Nanobody design against a DNA alkylation repair protein

The target is a DNA alkylation repair protein from Cytophagales.

Target sequence: MYQFVKNDLLFLSNPEKAAAKAKYFKNGKGEYAEGDVFIGLTNPEIHQICKHYSDLVSLEDIEMLIKDEIHEVRFTSLTLLVLKYKQLKKLEEKATCVALYLRNIPFINNWDLVDCSSMYILGPYYYETKDNSALENLAKTGHLWSERIAIISTHYYIRQGDFGLTFKLAEMFLNHKHDLIHKAVGWMLREIWSKGGSLEVEDFLIKHIKTIPRTALRYTIEKMEDHERKYFLSLK

Starting nanobody, numbered sequentially along the chain: QVQLVESGGGLVQAEGSLRLSCLVSGDTESYAIMGWYRQAPGKQREFVARIITPDFPKYADSVRGRFTISKDNSKKTLYLQMGSLQPEDTAVYYCRLLSGTEYWGQGTQVTVSS

Predicted complex (target, then binder):
């Protein structure tokens, strides 16, 4: 099924949109996605293709797709893997999907590839198996995308009302240098704020106000009222 | 080091009022979060009220409209004005300060008789 999926994606190629995506996802020299290849599909177009193929592809097909040089082919692979994971009931079958995900992290090499997948596969799996250390270990690797995978996976925990792992990983990343980690931390803290953890987030901000990156702070407080946002921004 | 000392607790009849005080001693940051928590017998400690600045008090739903949190910076004192007290408000009330480190007072008993 690999070739059928790829051929349908290639049919929808758009060179003008491909150039715009390449710039947006920072594939230039020295940028975090240097050398990545885009063909210009929209996410709705990819989701339509995934809907068609979701019951036709094997895990072997998915693993061939994830290794493709084309960004939208890898995005399609991860979307199909999420759909397959959602259908599984047995923990052993879920573990097979997780193993596939983990061994292919080198191909999950941009923020949208992480964001479309990790919270729907690793988040539920490690929450169910009570294995927080697996995500903590990813956060300790020093590999940008493994670090983002770890913190974004905690989105599932937040939806369950469990904020502890998110705060633990956010503390680990307070001194991180990369803007994409600052944004991911801020995003997850904002999710806690919105999901009934506003007191805990305010505590976290006050406790760490001198060390939290400004981008993470701005992302965290985005949904606060203007006077509250100005207050937190004035602290340094 | 920072210390918090609560006072103002006691026995009061239902529909009565009390004012709790929390005296802060030691050096604190100007951006501290201060608040009140309470713990009834056999229950977990629960949030009552907090203040970051005078403009942004926050209250638990169970006390909104009945309790007022305030602070007097010149006296280094946090207050909780409790009105329309009910028996379910019976608890030990704790003052809390967070400014990088979390500090708690020893607590003051409030008992509301029916």
């Amino acid at each position: 099924m690999y070739q059928f999926v790829k051929n349908d994606l290639l049919f929808l190629s758009n060179p003008e949109k491909a150039a715009a995506k390449a710039k947006y996802f920072k594939n230039g020299k020295g940028e975090y996605a240097e050398g990545d290849v885009f063909i210009g599909l929209t996410n709705p177009e990819i989701h339509q293709i995934c809907k068609h193929y979701s019951d036709l592809v094997s895990l072997e097909d998915i693993e061939m797709l994830i290794k493709d040089e084309i960004h939208e082919v890898r995005f399609t692979s991860l979307t199909l893997l999420v759909l397959k994971y959602k259908q599984l009931k047995k923990l052993e079958e879920k573990a097979t999907c997780v193993a596939l995900y983990l061994r292919n992290i080198p191909f999950i090499n941009n923020w949208d590839l992480v964001d479309c997948s990790s919270m729907y596969i690793l988040g539920p799996y490690y929450y169910e198996t009570k294995d927080n250390s697996a995500l903590e270990n990813l956060a300790k690797t020093g590999h940008l995308w493994s670090e983002r995978i770890a913190i974004i996976s905690t989105h599932y925990y937040i939806r369950q009302g469990d904020f502890g792992l998110t705060f633990k990983l956010a503390e680990m990343f307070l001194n991180h240098k990369h803007d994409l980690i600052h944004k991911a931390v801020g995003w997850m803290l904002r999710e806690i704020w919105s999901k009934g953890g506003s007191l805990e987030v305010e505590d976290f901000l006050i406790k760490h106000i001198k060390t939290i990156p400004r981008t993470a702070l701005r992302y965290t407080i985005e949904k606060m009222e203007d006077h509250e946002r100005k207050y937190f921004l004035s602290l340094k | 080091q920072v210390q918090l000392v609560e006072s103002g607790g006691g026995l009061v009849q239902a529909e009565g009022s009390l004012r709790l005080s929390c005296l802060v001693s030691g050096d604190t940051e100007s951006y501290a979060i201060m608040g009140w928590y309470r713990q009834a017998p056999g229950k977990q400690r629960e949030f009552v009220a907090r203040i970051i600045t005078p403009d942004f008090p926050k209250y638990a739903d169970s006390v909104r409209g009945r309790f007022t949190i305030s602070k007097d910076n010149s006296k280094k004192t946090l207050y909780l004005q409790m009105g329309s007290l009910q028996p379910e408000d019976t608890a030990v009330y704790y003052c809390r300060l967070l400014s990088g480190t979390e500090y708690w007072g020893q607590g003051t008993q409030v008992t509301v008789s029916s």

Every gain, loss or lack of change described here is a computed estimate rather than a measurement, as is every structure.

1. Leu98→Val shortens a binder side chain in CDR3 that rests against target Asp203 and Ile206. The mutant is predicted to bind about as well as the starting design, which remains the incumbent. Valine lies against target Lys207 instead, and binder Arg96 now sits near the like charge of that lysine. The exchange of contacts seems to even out.

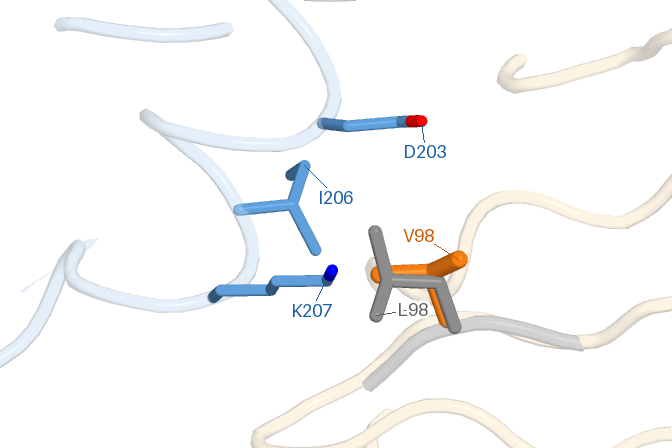
Leu98→Val, with the old side chain in gray, the new one in orange, and target Asp203, Ile206 and Lys207 in blue. These views use one predicted model apiece and draw its polar contacts as dashes; the description keeps to bonds found in a majority of the models.

2. Asp55→Ser removes a negative charge from the binder's CDR2, at a residue with no lasting contact to the target. The calculation has no real preference, and the incumbent stays. Serine only grazes target His227, so there is probably little to gain or lose in this pose.

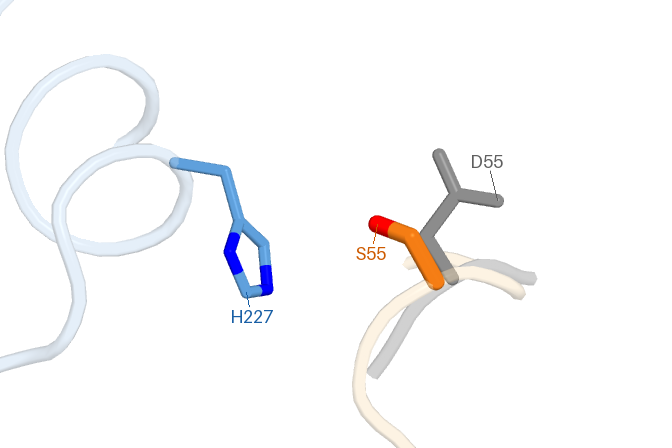
Asp55→Ser, shown with target His227.

3. Lys58→Asn replaces a CDR2 lysine that forms salt bridges with target Glu202 and Glu228. The mutation is predicted to weaken binding and is dropped. Asparagine makes only slight contact with target Leu199 and Glu202. A short, neutral amide probably lacks both the reach and the charge to engage this acidic patch.

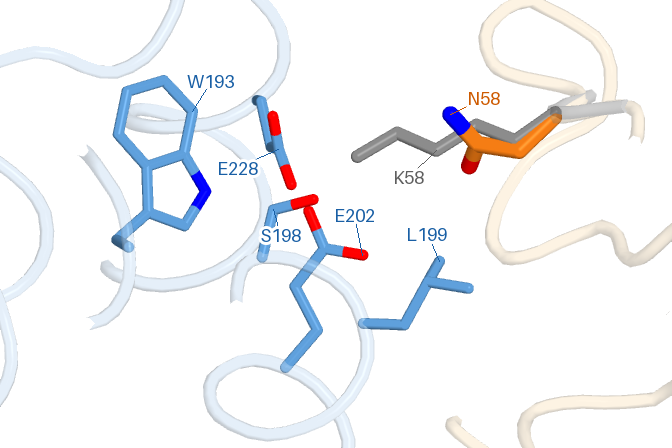
Lys58→Asn, with target Trp193, Ser198, Leu199, Glu202 and Glu228.

4. Arg50→His in CDR2 is paired with Arg96→Ile in CDR3. Binder Arg50 lies against target Leu199, hydrogen-bonds to its backbone and forms salt bridges with Glu202 and Asp203, while binder Arg96 also pairs with target Asp203. This mutant is expected to be a much weaker binder and is set aside. It cannot be placed reliably on the target, so its contacts are unknown. Loss of positive charge opposite the acidic residues is a likely cause, though the mutations cannot be separated here.

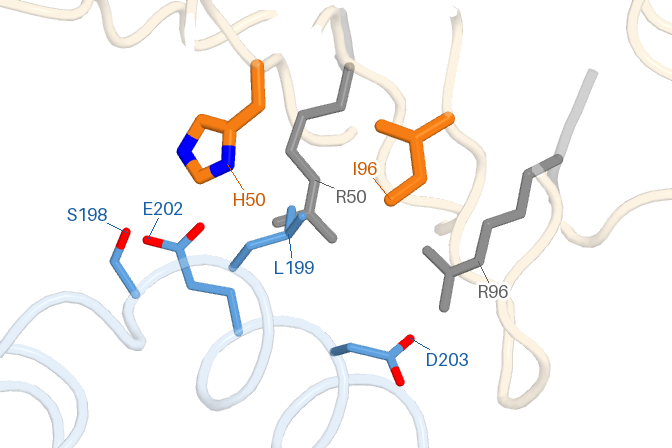
Arg50→His and Arg96→Ile, with target Ser198, Leu199, Glu202 and Asp203.

5. Ala32→Asn in CDR1 comes together with Leu98→Val. Binder Ala32 has no persistent target contact, and Leu98 touches target Asp203 and Ile206. The pair is predicted to bind better, and this mutant becomes the incumbent. Asn32 brushes target Ile206 and Tyr231, Val98 sits against Ile206 and Lys207, and binder Tyr31 loses its contact with Ile206. Since Leu98→Val alone is neutral, the gain appears to need Asn32, by itself or in concert with the valine. Its light contacts do not make clear why.

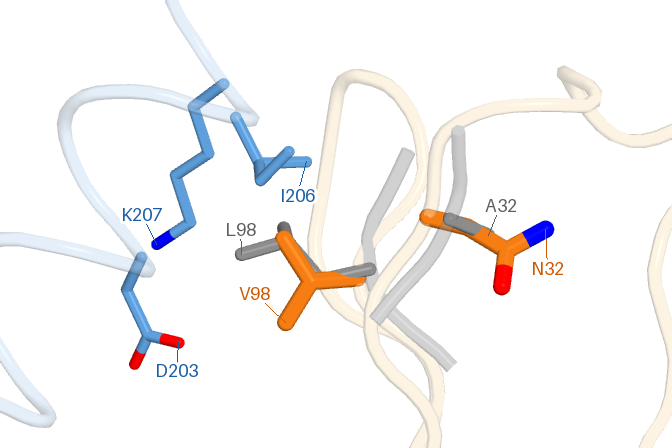
Ala32→Asn and Leu98→Val, with target Asp203, Ile206 and Lys207.

6. Arg50→Leu puts a hydrocarbon side chain where the binder's arginine engages target Leu199, Glu202 and Asp203. The calculation strongly disfavors it, and Arg50 stays. No dependable bound arrangement emerges. Leucine can offer neither salt bridges nor side-chain hydrogen bonds, and keeping binder Arg96 is apparently not enough to compensate.

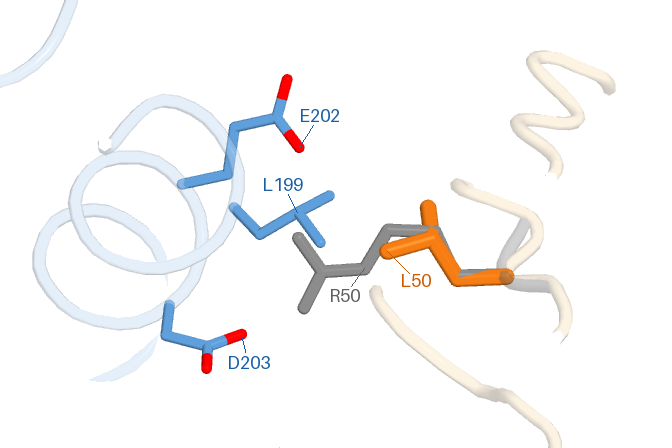
Arg50→Leu, overlaid on the incumbent's pose, with target Leu199, Glu202 and Asp203.

7. Thr53→Ala trims a CDR2 residue that leans on target Tyr231. Predicted binding is essentially unchanged, so the incumbent keeps its threonine. Alanine still touches Tyr231, which suggests that this contact does not depend on the threonine's hydroxyl or extra bulk.

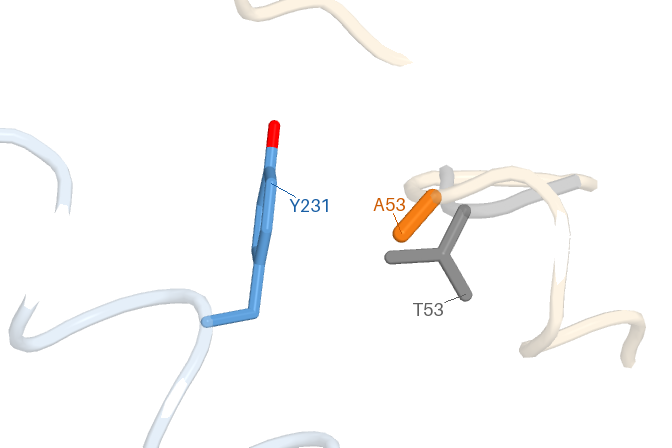
Thr53→Ala, shown with target Tyr231.

8. Arg50→Lys retains the positive charge of the binder residue that meets target Leu199, Glu202 and Asp203. The mutant is predicted to bind far more weakly and is not kept. Lysine preserves the packing against Leu199 and the salt bridge to Glu202, but loses the backbone hydrogen bond and the bridge to Asp203. Charge alone therefore seems insufficient. Arginine's broad, flat guanidinium group can donate hydrogen bonds over a wider span than lysine's compact amino group, and that shape may be what suits this site.

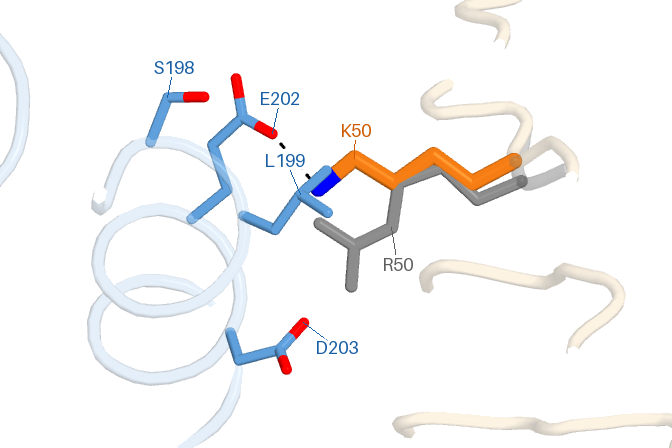
Arg50→Lys, with target Ser198, Leu199, Glu202 and Asp203.

9. Lys58→Arg makes the opposite exchange at a binder residue that, in the current incumbent, forms a salt bridge with target Glu202. The two are expected to be comparable binders, and lysine remains. Arginine keeps the bridge, lies against Glu202 and adds a hydrogen bond to target Ser198. Taken with the asparagine mutant, this suggests that either long, basic side chain will serve, and that extra contacts need not bring a net gain.

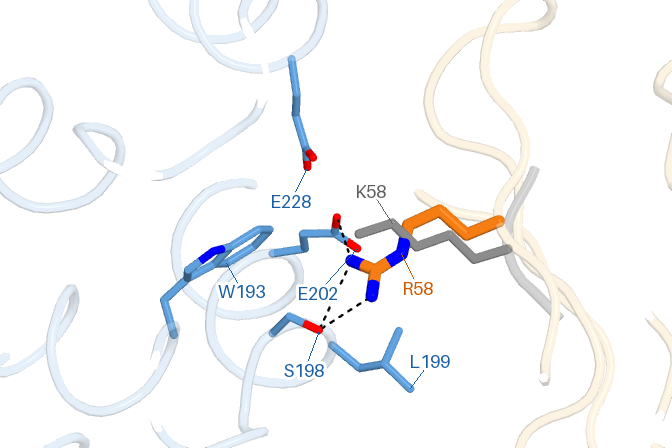
Lys58→Arg, with target Trp193, Ser198, Leu199, Glu202 and Glu228.

10. Ile33→Leu moves the branch point of a CDR1 side chain that nestles against target Glu202 and Ile206. This is predicted to weaken binding greatly, and the incumbent stands. Leucine touches the same target residues, so the contacts do not explain the loss. Isoleucine's branching next to the backbone may give a closer fit or help hold the local conformation.

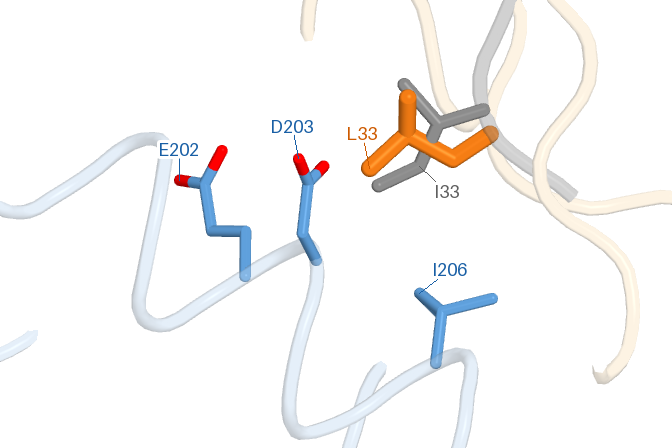
Ile33→Leu, with target Glu202, Asp203 and Ile206.

11. Arg50→Ile and Arg96→His replace the binder arginines that share target Asp203. Arg50 also engages target Leu199 and Glu202, while Arg96 lies close to the positive charge of target Lys207. The mutant is predicted to bind far worse, and neither mutation is carried forward. Its position on the target is too uncertain to read contacts from. Histidine is mostly uncharged at neutral pH and isoleucine is nonpolar, so lost salt bridges probably outweigh any relief of repulsion. Because replacing Arg50 alone is already so costly, the share due to position 96 is unknown.

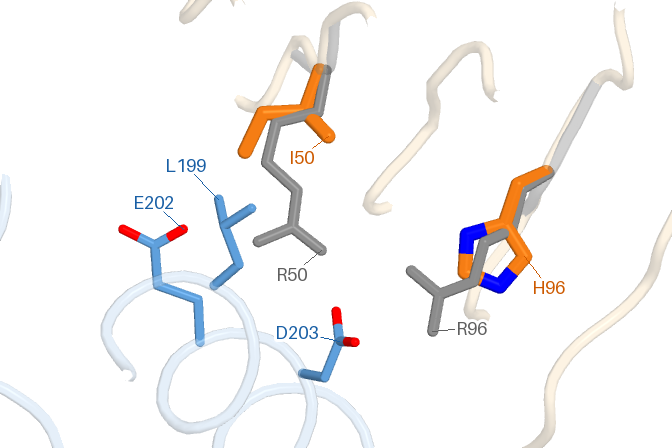
Arg50→Ile and Arg96→His, overlaid on the incumbent's pose, with target Leu199, Glu202 and Asp203.

12. Ile52→Leu and Lys58→Ser both fall in the binder's CDR2, where Ile52 contacts target Glu202 and Tyr231, and Lys58 pairs with the charge of Glu202. The combination is disfavored by the calculation and is discarded. Leu52 reaches target Ile206, Glu228, Tyr231 and Phe232, whereas Ser58 has no stable partner. Losing the long, basic side chain is a plausible cause, as in mutant 3, but the leucine's own effect is not isolated.

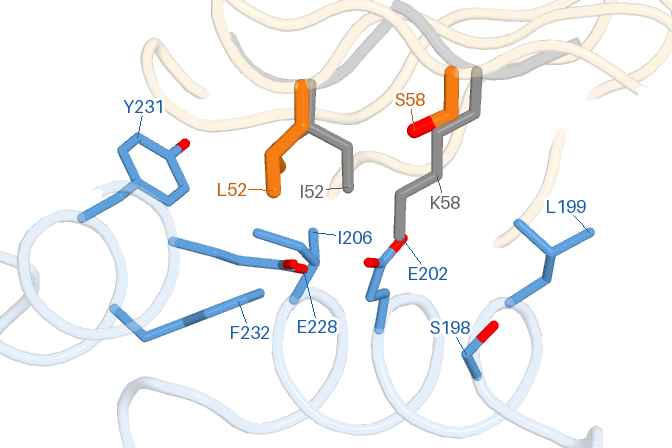
Ile52→Leu and Lys58→Ser, with target residues including Glu202, Ile206, Glu228, Tyr231 and Phe232.

13. Gly100→Arg adds a long, charged side chain at a CDR3 position that only skims target Lys207. The mutant is predicted to bind more tightly and takes over as the incumbent. Arginine likewise makes only marginal contact with Lys207. Elsewhere, binder Tyr31 regains its contact with target Ile206, and binder Glu29 loses its salt bridge to target Lys210. The local contacts offer no clear explanation, though a small shift in pose or longer-range attraction to the target's acidic residues could contribute.

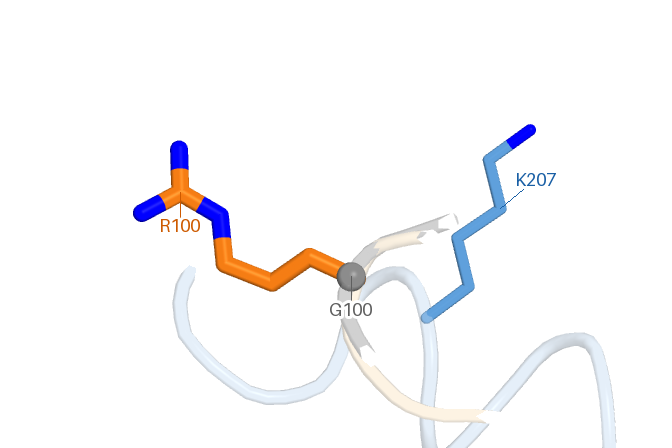
Gly100→Arg, shown with target Lys207.

14. Pro57→Ile changes a CDR2 residue that makes no sustained contact with the target. The result is expected to be a stronger binder, and the mutation is kept. Isoleucine does not engage the target either, but its neighbors change partners. Binder Asp55 now rests on target His227 and makes a backbone hydrogen bond with it, while binder Phe56 moves from His227 to target Glu228. Removing proline's backbone constraint may let the loop settle more closely against the target helix.

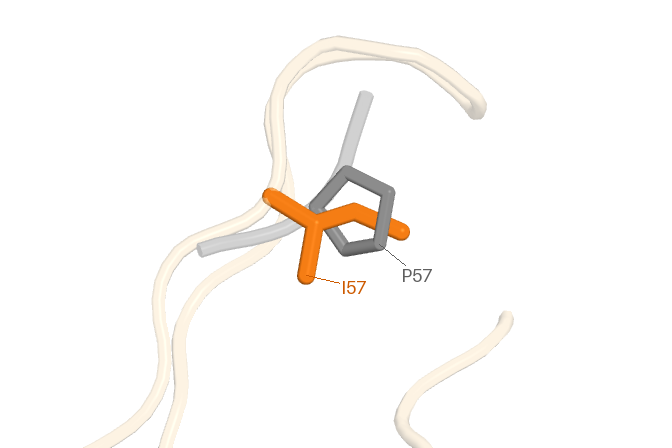
Pro57→Ile, with no target residue near enough to be drawn.

The best design overall is mutant 14, which carries Ala32→Asn, Pro57→Ile, Leu98→Val and Gly100→Arg. It is predicted to bind far better than the starting nanobody, and its interface is modelled with confidence.

Final sequence: QVQLVESGGGLVQAEGSLRLSCLVSGDTESYNIMGWYRQAPGKQREFVARIITPDFIKYADSVRGRFTISKDNSKKTLYLQMGSLQPEDTAVYYCRLVSRTEYWGQGTQVTVSS

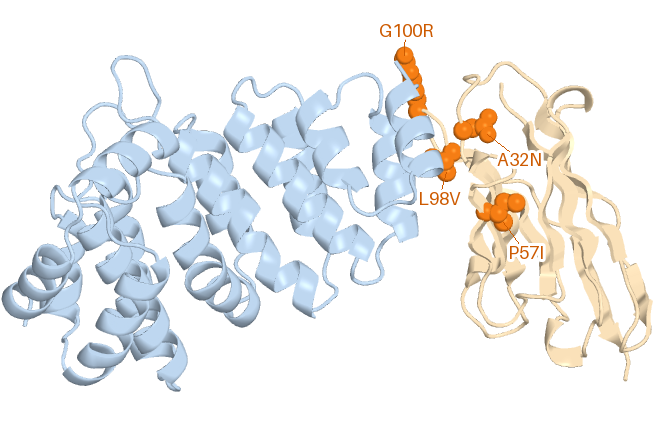
The whole final complex, with the target in pale blue, the binder in pale orange and the side chains that differ from the start as orange spheres.

Against this target, the predictions favor basic side chains facing Glu202 and Asp203, surrounded by nonpolar packing. In the final model, binder Arg50 forms a salt bridge with target Glu202 and lies against Leu199, while binder Arg96 pairs with target Asp203. Arginine is strongly preferred at position 50, even though its earlier bridge to Asp203 and backbone hydrogen bond are absent from this model. Arg96 is never changed alone, so its importance is less certain. Binder position 58 is best served by lysine or arginine, with the final lysine hydrogen-bonding to target Ser198 and touching Leu199.

For packing, the calculation favors isoleucine at binder position 33, against target Glu202 and Ile206. The binder's aromatic residues also cover the target, although no mutant tests them: Tyr31 meets Ile206, Ile209, Lys210 and Leu235, Phe47 meets Leu199, and Phe56 meets Glu202, Glu228, Tyr231 and Phe232. Binder Ile52 and Thr53 rest on target Tyr231, and positions 53, 55 and 98 tolerate the smaller residues tried. The predicted gains come at the binder's margins, from Asn32 alongside Val98, from Arg100 and from Ile57. The changes to avoid are replacing Arg50, even with lysine, swapping Ile33 for leucine, and putting a short, neutral residue at position 58.